Substitutions in a nanobody against a Burkholderia BON domain-containing protein

The target is a BON domain-containing protein from Burkholderia, possibly just one domain of it: MRRYQCFHRLVGAAVVMAALGVQMPSAHATSPAGSFHRVKLDPAARAANRRLAKAVSRALGHTPGIDATNVTVRARSGMVVLSGSVPDAAQIDRATAVARQVNGVTDVKNTLTVREAGQ

The starting nanobody, numbered sequentially along the chain: QVQLVESGGGLVQAGGSLRLSCAASGSTSSILLMGWYRQAPGKQRDFLAVILSLGDTNYADSVKGRFTISRDNAKNTAYLQMNSLKVEDTAVYYCAAVLRGDPGTLYWGQGTQVTVSS

The two are predicted to dock like this:
């Protein structure tokens, strides 16, 4: 898999004709020193991230034995973060395993906690 | 892009056993999970058991201890072993699958009838 789009966003700080450049637009949204605009993903990348997060959420919702009502899924460029809580620790592992198998997921960061009552 | 075909249903006496099979064909390397559901006349379709492609299983409380789901990945087939059958287990039994590439879609088989007589 190649990462072509990243490199063409280039940059020549020296010549800021970058009137085209996003990071120097500077005139309108004067970027503070050294701060490139927070990486504004282009619309296609944002849409792809939303589709992946939705796909993972749907996979969790279609998996009996995962209570996903308090689970939040975020995705960026293939990395998925699972946040929130589930009723027991087995569901943490199950949710991670399901998420890893959805097409487009390259890594899963699991920050889920157990909301098991007492004990 | 997968087809699911259930088999093994039929008439059985209460206390008896049946084994259902669900053979998957098509894009089977993309199956994330397979599960079994049932629907009695006039009722909603109920979850029974699920098996993930890596082997993790889960069951509805109503069938724990009596039903066992298993899989043969080489044959792309899931099985439901049903023991100690009761008249209230009478229903159409459906296999379902979720694919990795479109996990928002549940694929369903045509169903197989199980009738438990007293």
């Amino acid at each position: 898999m190649r990462r072509y789009q990243c490199f063409h966003r280039l940059v020549g700080a020296a010549v800021v004709m970058a009137a085209l450049g996003v990071q120097m637009p500077s005139a309108h949204a004067t970027s503070p020193a050294g701060s490139f605009h927070r990486v504004k993903l282009d619309p296609a990348a944002r849409a792809a991230n939303r589709r992946l997060a939705k796909a993972v959420s749907r996979a969790l919702g279609h998996t009996p034995g995962i209570d996903a009502t308090n689970v939040t899924v975020r995705a960026r460029s293939g990395m998925v973060v699972l946040s929130g809580s589930v009723p027991d620790a087995a569901q943490i592992d199950r949710a991670t395993a399901v998420a890893r198998q959805v097409n487009g997921v390259t890594d899963v960061k699991n920050t889920l906690t157990v909301r098991e009552a007492g004990q | 892009q997968v087809q699911l075909v259930e088999s093994g249903g039929g008439l059985v006496q209460a206390g008896g056993s049946l084994r259902l099979s669900c053979a998957a064909s098509g894009s089977t390397s993309s199956i994330l999970l397979m599960g079994w559901y049932r629907q009695a006349p006039g009722k909603q379709r109920d979850f029974l058991a699920v098996i993930l492609s890596l082997g993790d299983t889960n069951y509805a409380d109503s069938v724990k201890g009596r039903f066992t789901i298993s899989r043969d990945n080489a044959k792309n087939t899931a099985y439901l072993q049903m023991n100690s059958l009761k008249v209230e287990d009478t229903a159409v039994y459906y296999c379902a699958a979720v694919l990795r590439g479109d996990p928002g879609t549940l694929y369903w088989g045509q169903g197989t009838q199980v009738t438990v007589s007293s």

Every structure and binding outcome described here was predicted by computation, and none was measured.

The first step was G101S+G104S, both in the binder's CDR3. Gly101 only grazed the target's Asn103, while Gly104 made a backbone hydrogen bond to the target's His62. The predicted effect was positive, and the pair became part of the working design. The serines kept the glycines' contacts, the binder's Pro103 gained a backbone hydrogen bond to His62, and a salt bridge from binder Asp56 to target Arg94 disappeared. Replacing glycines may have steadied the loop, but neither substitution can be credited alone.

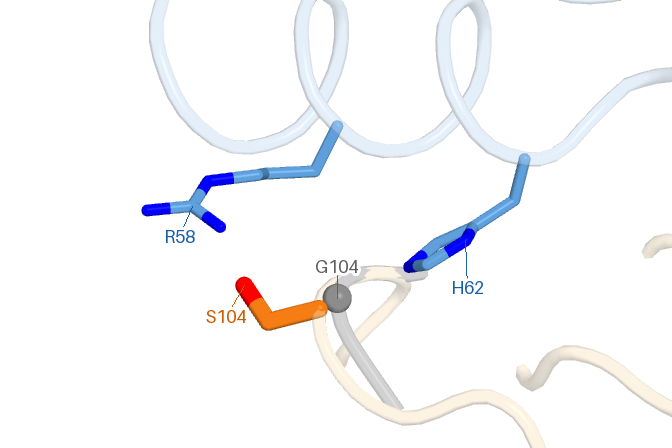
G104S beside target Arg58 and His62, with the old side chain in gray, the new one in orange and the target's residues in blue. Only one of the repeated predictions is pictured each time, with dashes for its possible hydrogen bonds; the description keeps to bonds found in a majority of the models.

Next came L33G in CDR1, where the leucine rested against the target's Thr63. Computed binding went down sharply, and no reliable complex was predicted. Glycine removes the whole side chain and loosens the backbone, so the leucine, which stayed, probably provided both packing and local support.

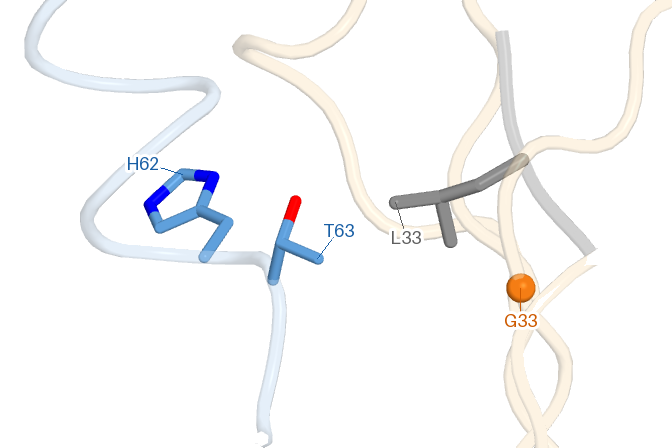
L33G with target His62 and Thr63.

P103V changed the CDR3 proline that lay against the target's helical Ala55 and Ala59 and bonded through its backbone to His62. It came out far behind in the prediction and was dropped. Valine kept those contacts and reached target Val102 as well. Elsewhere in the binder, Ser104 lost its bond to His62, Asp56 regained its salt bridge and Asn58 touched target Gly65. These contacts do not readily explain so large a loss.

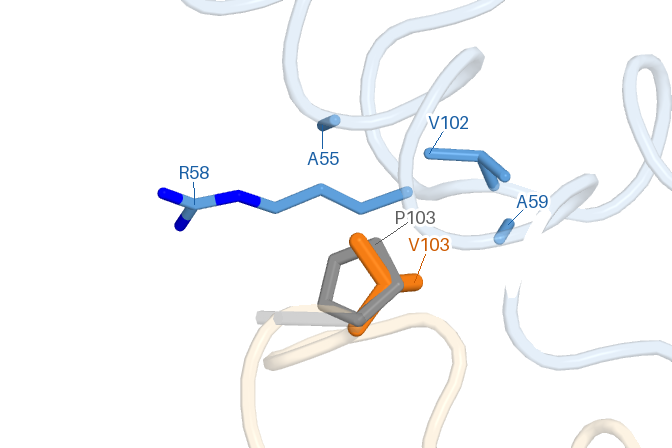
P103V among target Ala55, Arg58, Ala59 and Val102.

P103H put an imidazole ring in place of the same proline, opposite the two target alanines. This was predicted to be severely damaging, and the binder no longer had a well-defined placement. Histidine may simply be too large for a spot so close to the helix. The working design kept its proline.

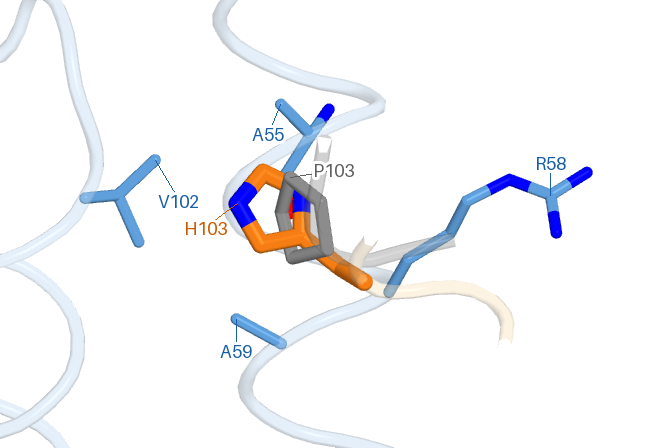
P103H among target Ala55, Arg58, Ala59 and Val102.

The following step, R100Y, replaced a CDR3 arginine that lay along the target's Gln101, hydrogen-bonded to its backbone, and made further bonds to target Asn103, one of them backbone to backbone. The predicted effect was strongly negative, with no dependable pose to inspect. A rigid tyrosine presumably cannot match the reach and multiple hydrogen-bond donors of arginine, which was retained.

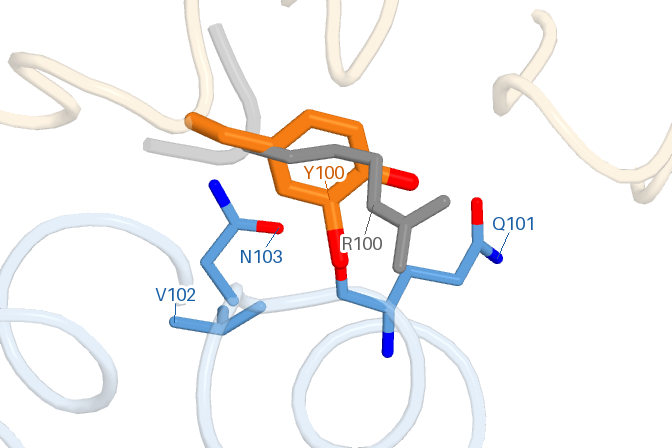
R100Y with target Gln101, Val102 and Asn103.

In CDR2, L54S shortened a leucine that packed against the target's Gln101 and made a backbone hydrogen bond to it. The substitution was predicted to be tolerated, with essentially no change, and was not carried forward. Serine hardly reached Gln101, but binder Asp56 paired with target Arg94 again and binder Pro103 touched target Arg58. Those gains may have offset the loss.

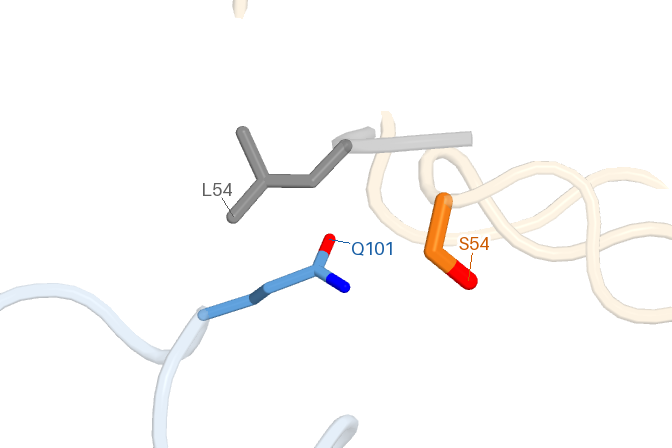
L54S beside target Gln101.

S101R+P103F brought two large side chains into CDR3, replacing the serine that brushed target Asn103 and the proline facing target Ala55, Ala59 and His62. The variant fell far behind in the prediction, gave no trustworthy complex and was discarded. Crowding by phenylalanine would fit the histidine result, although the arginine may have contributed.

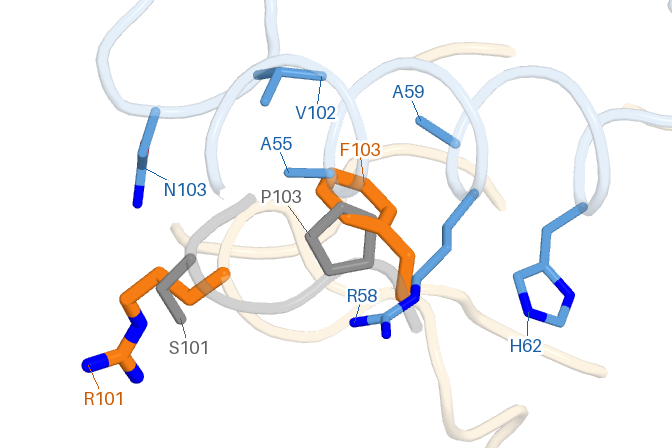
S101R+P103F with target Ala55, Arg58, Ala59, His62, Val102 and Asn103.

With P103T, the proline on target Ala55 and Ala59, with its backbone bond to His62, gave way to a small polar residue. Computed binding went up substantially, and Thr103 joined the working design. Like valine, threonine kept the proline's contacts, added packing on target Val102 and cost the binder's Ser104 its bond to His62. Unlike valine, it also hydrogen-bonded to the backbone of Ala55. Since the two side chains are almost the same shape, the hydroxyl is the likely source of the advantage.

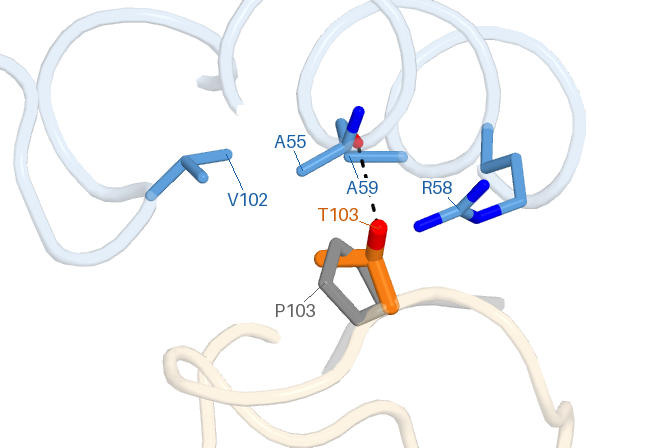
P103T among target Ala55, Arg58, Ala59 and Val102.

L54S was then tried on this new background, where the leucine still packed on and bonded to the target's Gln101. This time the predicted effect was negative, so leucine stayed. Serine made no consistent contact, and its CDR2 neighbors loosened too: Leu52 left target Ala97, Ser53 lost its backbone bond to Gln101, and Asn58 lost its bond to target Arg94. The Asp56 salt bridge returned, binder Leu32 touched target Val98 and binder Arg100 gained a bond to Gln101, apparently without compensating. The value of Leu54 seems to depend on how the rest of the binder is seated.

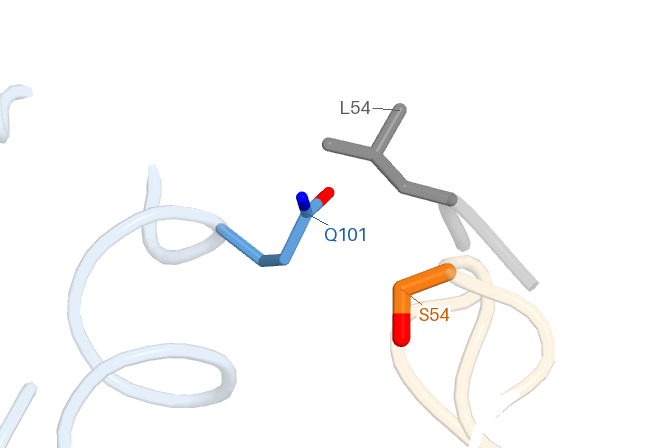
L54S next to target Gln101.

T103D placed a carboxylate where the binder's threonine bonded to target Ala55 and His62 and nestled against Ala55, Ala59 and Val102. Computed binding dropped steeply, and the threonine was kept. Aspartate gave up all those contacts and only skimmed target Arg58, although binder Ser104 recovered its bond to His62. A charged group is probably costly to bury among these nonpolar side chains, and it cannot donate a hydrogen bond to a backbone carbonyl.

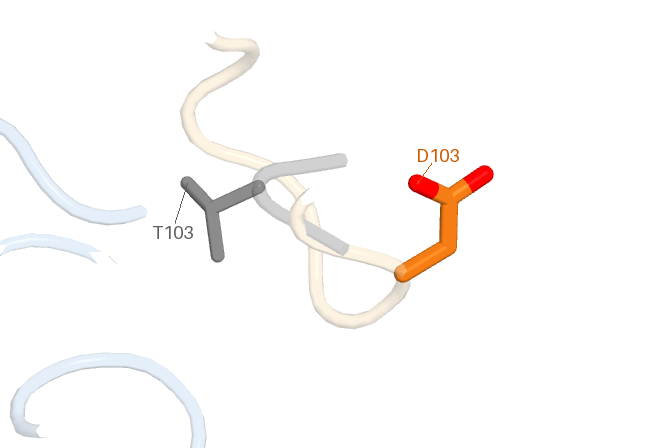
T103D, with the old binder laid onto the new pose and no target residue near enough to be drawn.

One position along, S104P replaced a serine that by now packed against the target's Arg58. The prediction put it far behind, without a credible pose, and it was set aside. Proline restricts the backbone and removes its amide hydrogen, either of which could have disturbed the neighboring Thr103.

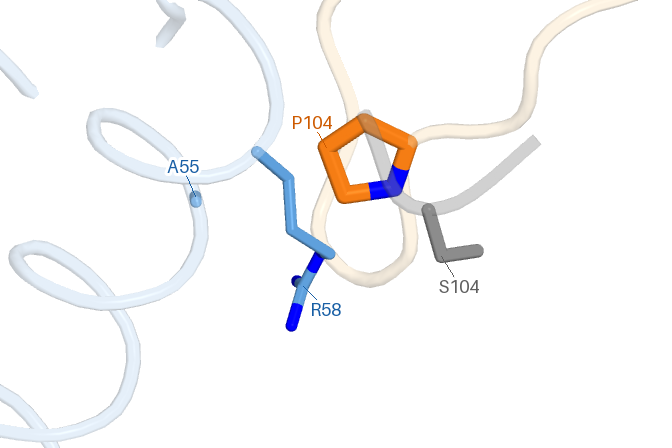
S104P laid onto the earlier design's pose, with target Ala55 and Arg58.

T103W exchanged the threonine held by target Ala55, Ala59, His62 and Val102 for the largest side chain. It was predicted to be highly damaging and was not adopted. No convincing complex emerged, as with histidine and the phenylalanine-containing pair, which suggests that this site has no room for an aromatic ring.

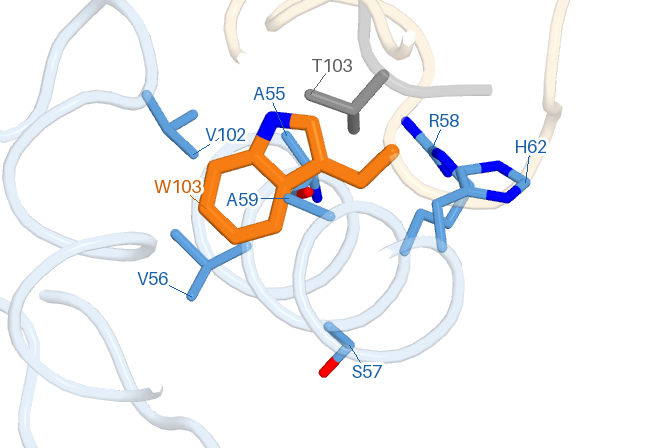
T103W laid onto the earlier design's pose, with target residues including Ala55, Arg58, Ala59, His62 and Val102.

L52I+L54I swapped two CDR2 leucines for their isomer. Leu52 had covered the target's Ala97, Val98 and Gln101, and Leu54 had packed on and bonded to Gln101. The predicted effect was heavily negative, and both leucines remained. The binder shifted, with Ile52 now on target Arg94 and Val98 and Ile54 making no lasting contact. The Asp56 salt bridge formed, but the backbone bond from binder Ser53 to Gln101, the bond from binder Asn58 to Arg94 and the packing of binder Leu106 on target His62 were lost. Branching nearer the backbone may fit this helix face poorly, though the two substitutions cannot be separated.

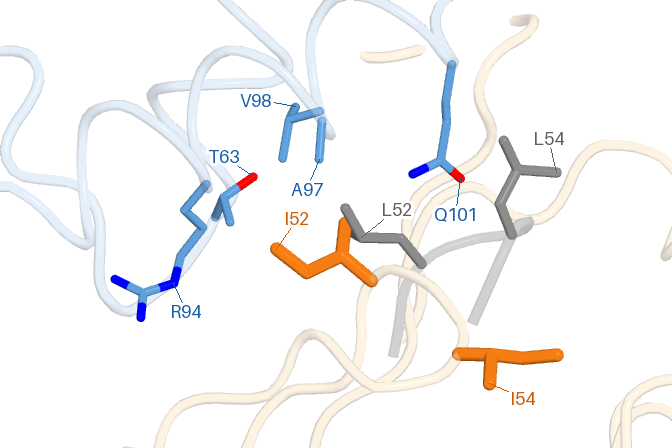
L52I+L54I with target Thr63, Arg94, Ala97, Val98 and Gln101.

N58D+V98A touched two loops. In CDR2, Asn58 packed against and hydrogen-bonded to the target's Arg94, and in CDR3 the binder's own Val98 leaned on target His62. Computed binding fell a long way, and the pair was dropped. An aspartate near arginine might look attractive, but no secure pose was predicted, so it is unclear whether the new charge, the smaller side chain at 98 or both were responsible.

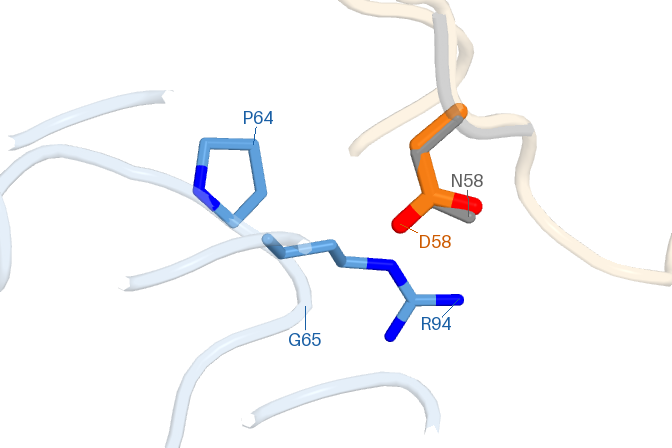
N58D laid onto the earlier design's pose, with target Pro64, Gly65 and Arg94.

S53R lengthened a CDR2 serine that hydrogen-bonded to the target's Gln101 through both its backbone and its side chain. It came out ahead in the prediction and entered the working design. Arginine kept only the backbone bond, while in CDR3 Arg100 gained packing on target Val102 and Ser101 settled against target Asn103. With no new contact from Arg53 itself, the benefit may have been indirect, through a slightly different seating of the loops.

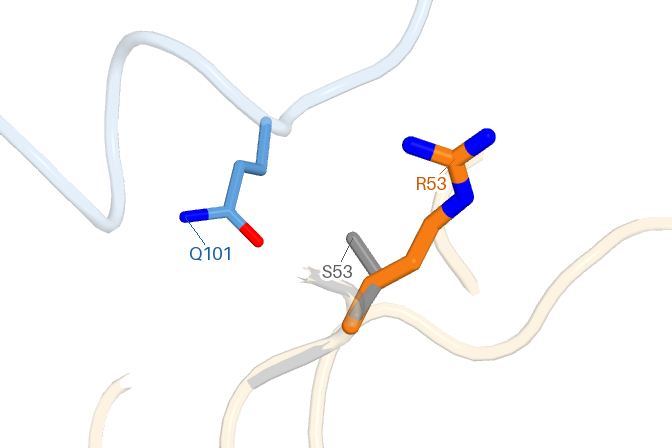
S53R beside target Gln101.

V98G+L106F altered two CDR3 residues that both packed on the target's His62. The combination was predicted to be very damaging and was left out. Phenylalanine still touched His62, but glycine had no stable contact, and binder Arg100 lost its packing on target Gln101. Both variants that trimmed the binder's Val98 fared badly, hinting that it supports the loop, but each carried a second substitution.

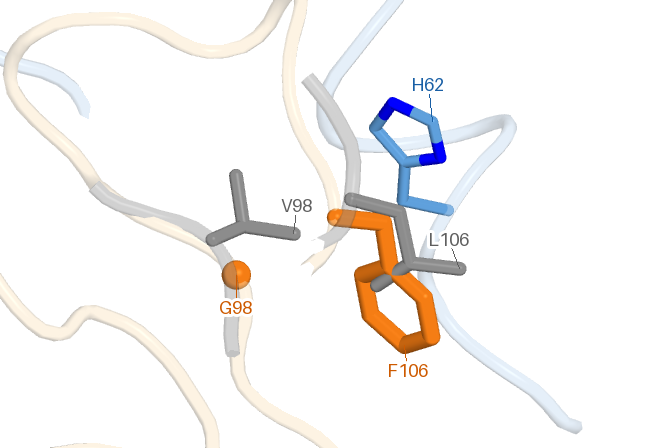
V98G+L106F with target His62.

N58Y put an aromatic ring in place of the CDR2 asparagine that bonded to and packed on the target's Arg94. Computed binding went down, and asparagine was retained. Tyrosine still lay against Arg94 but made no hydrogen bond, suggesting that packing alone does not replace the polar contact.

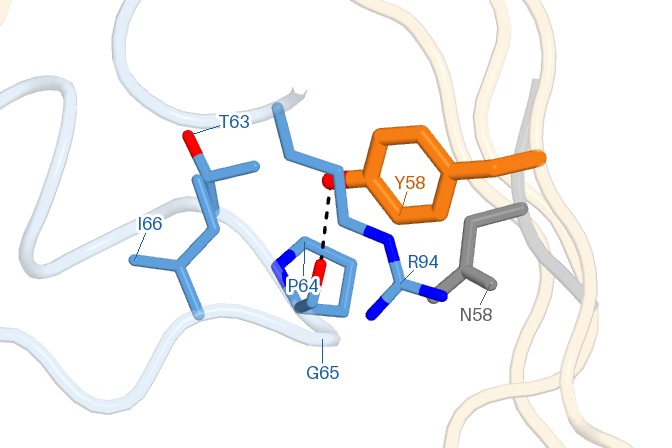
N58Y with target Thr63, Pro64, Gly65, Ile66 and Arg94.

The best design overall carried S53R+G101S+P103T+G104S. It came out far ahead of the start in the prediction, with a confidently modelled interface.

Its sequence: QVQLVESGGGLVQAGGSLRLSCAASGSTSSILLMGWYRQAPGKQRDFLAVILRLGDTNYADSVKGRFTISRDNAKNTAYLQMNSLKVEDTAVYYCAAVLRSDTSTLYWGQGTQVTVSS

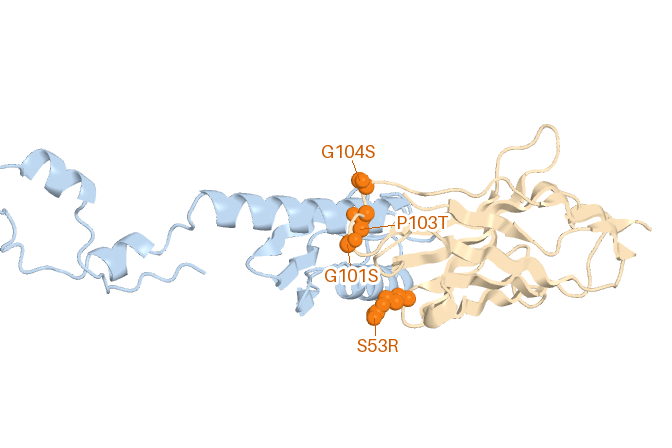
The whole final complex, with the target in pale blue, the binder in pale orange and the side chains that differ from the start as orange spheres.

Against this target, the predictions most clearly favor threonine at binder position 103, small enough to fit against target Ala55, Ala59 and Val102 and able to hydrogen-bond to the Ala55 backbone. They also favor arginine at binder position 100, running along target Gln101, Val102 and Asn103. Serines at binder positions 101 and 104 helped as a pair.

In CDR2, the predictions favor leucines at 52 and 54 against the target helix bearing Ala97, Val98 and Gln101, arginine at 53, and asparagine at 58 to bond with target Arg94. Backbone bonds from binder residues 53 and 54 converge on Gln101, which binder Asp56 also bonds to in the final model. Nonpolar side chains cover the rest: binder Leu33 on target Thr63, binder Val98 and Leu106 on target His62, and the untested framework residues Phe47 and Val50 on target Pro64.

The predictions argue against valine, aspartate or an aromatic ring at binder position 103, proline at 104, tyrosine at 100 or 58, glycine at 33, serine at 54 once Thr103 is present, and the paired isoleucines at 52 and 54. Shrinking the binder's Val98 also looks risky. The salt bridge from binder Asp56 to target Arg94 does not seem worth pursuing, since it reappeared only in variants whose computed binding was unchanged or lower.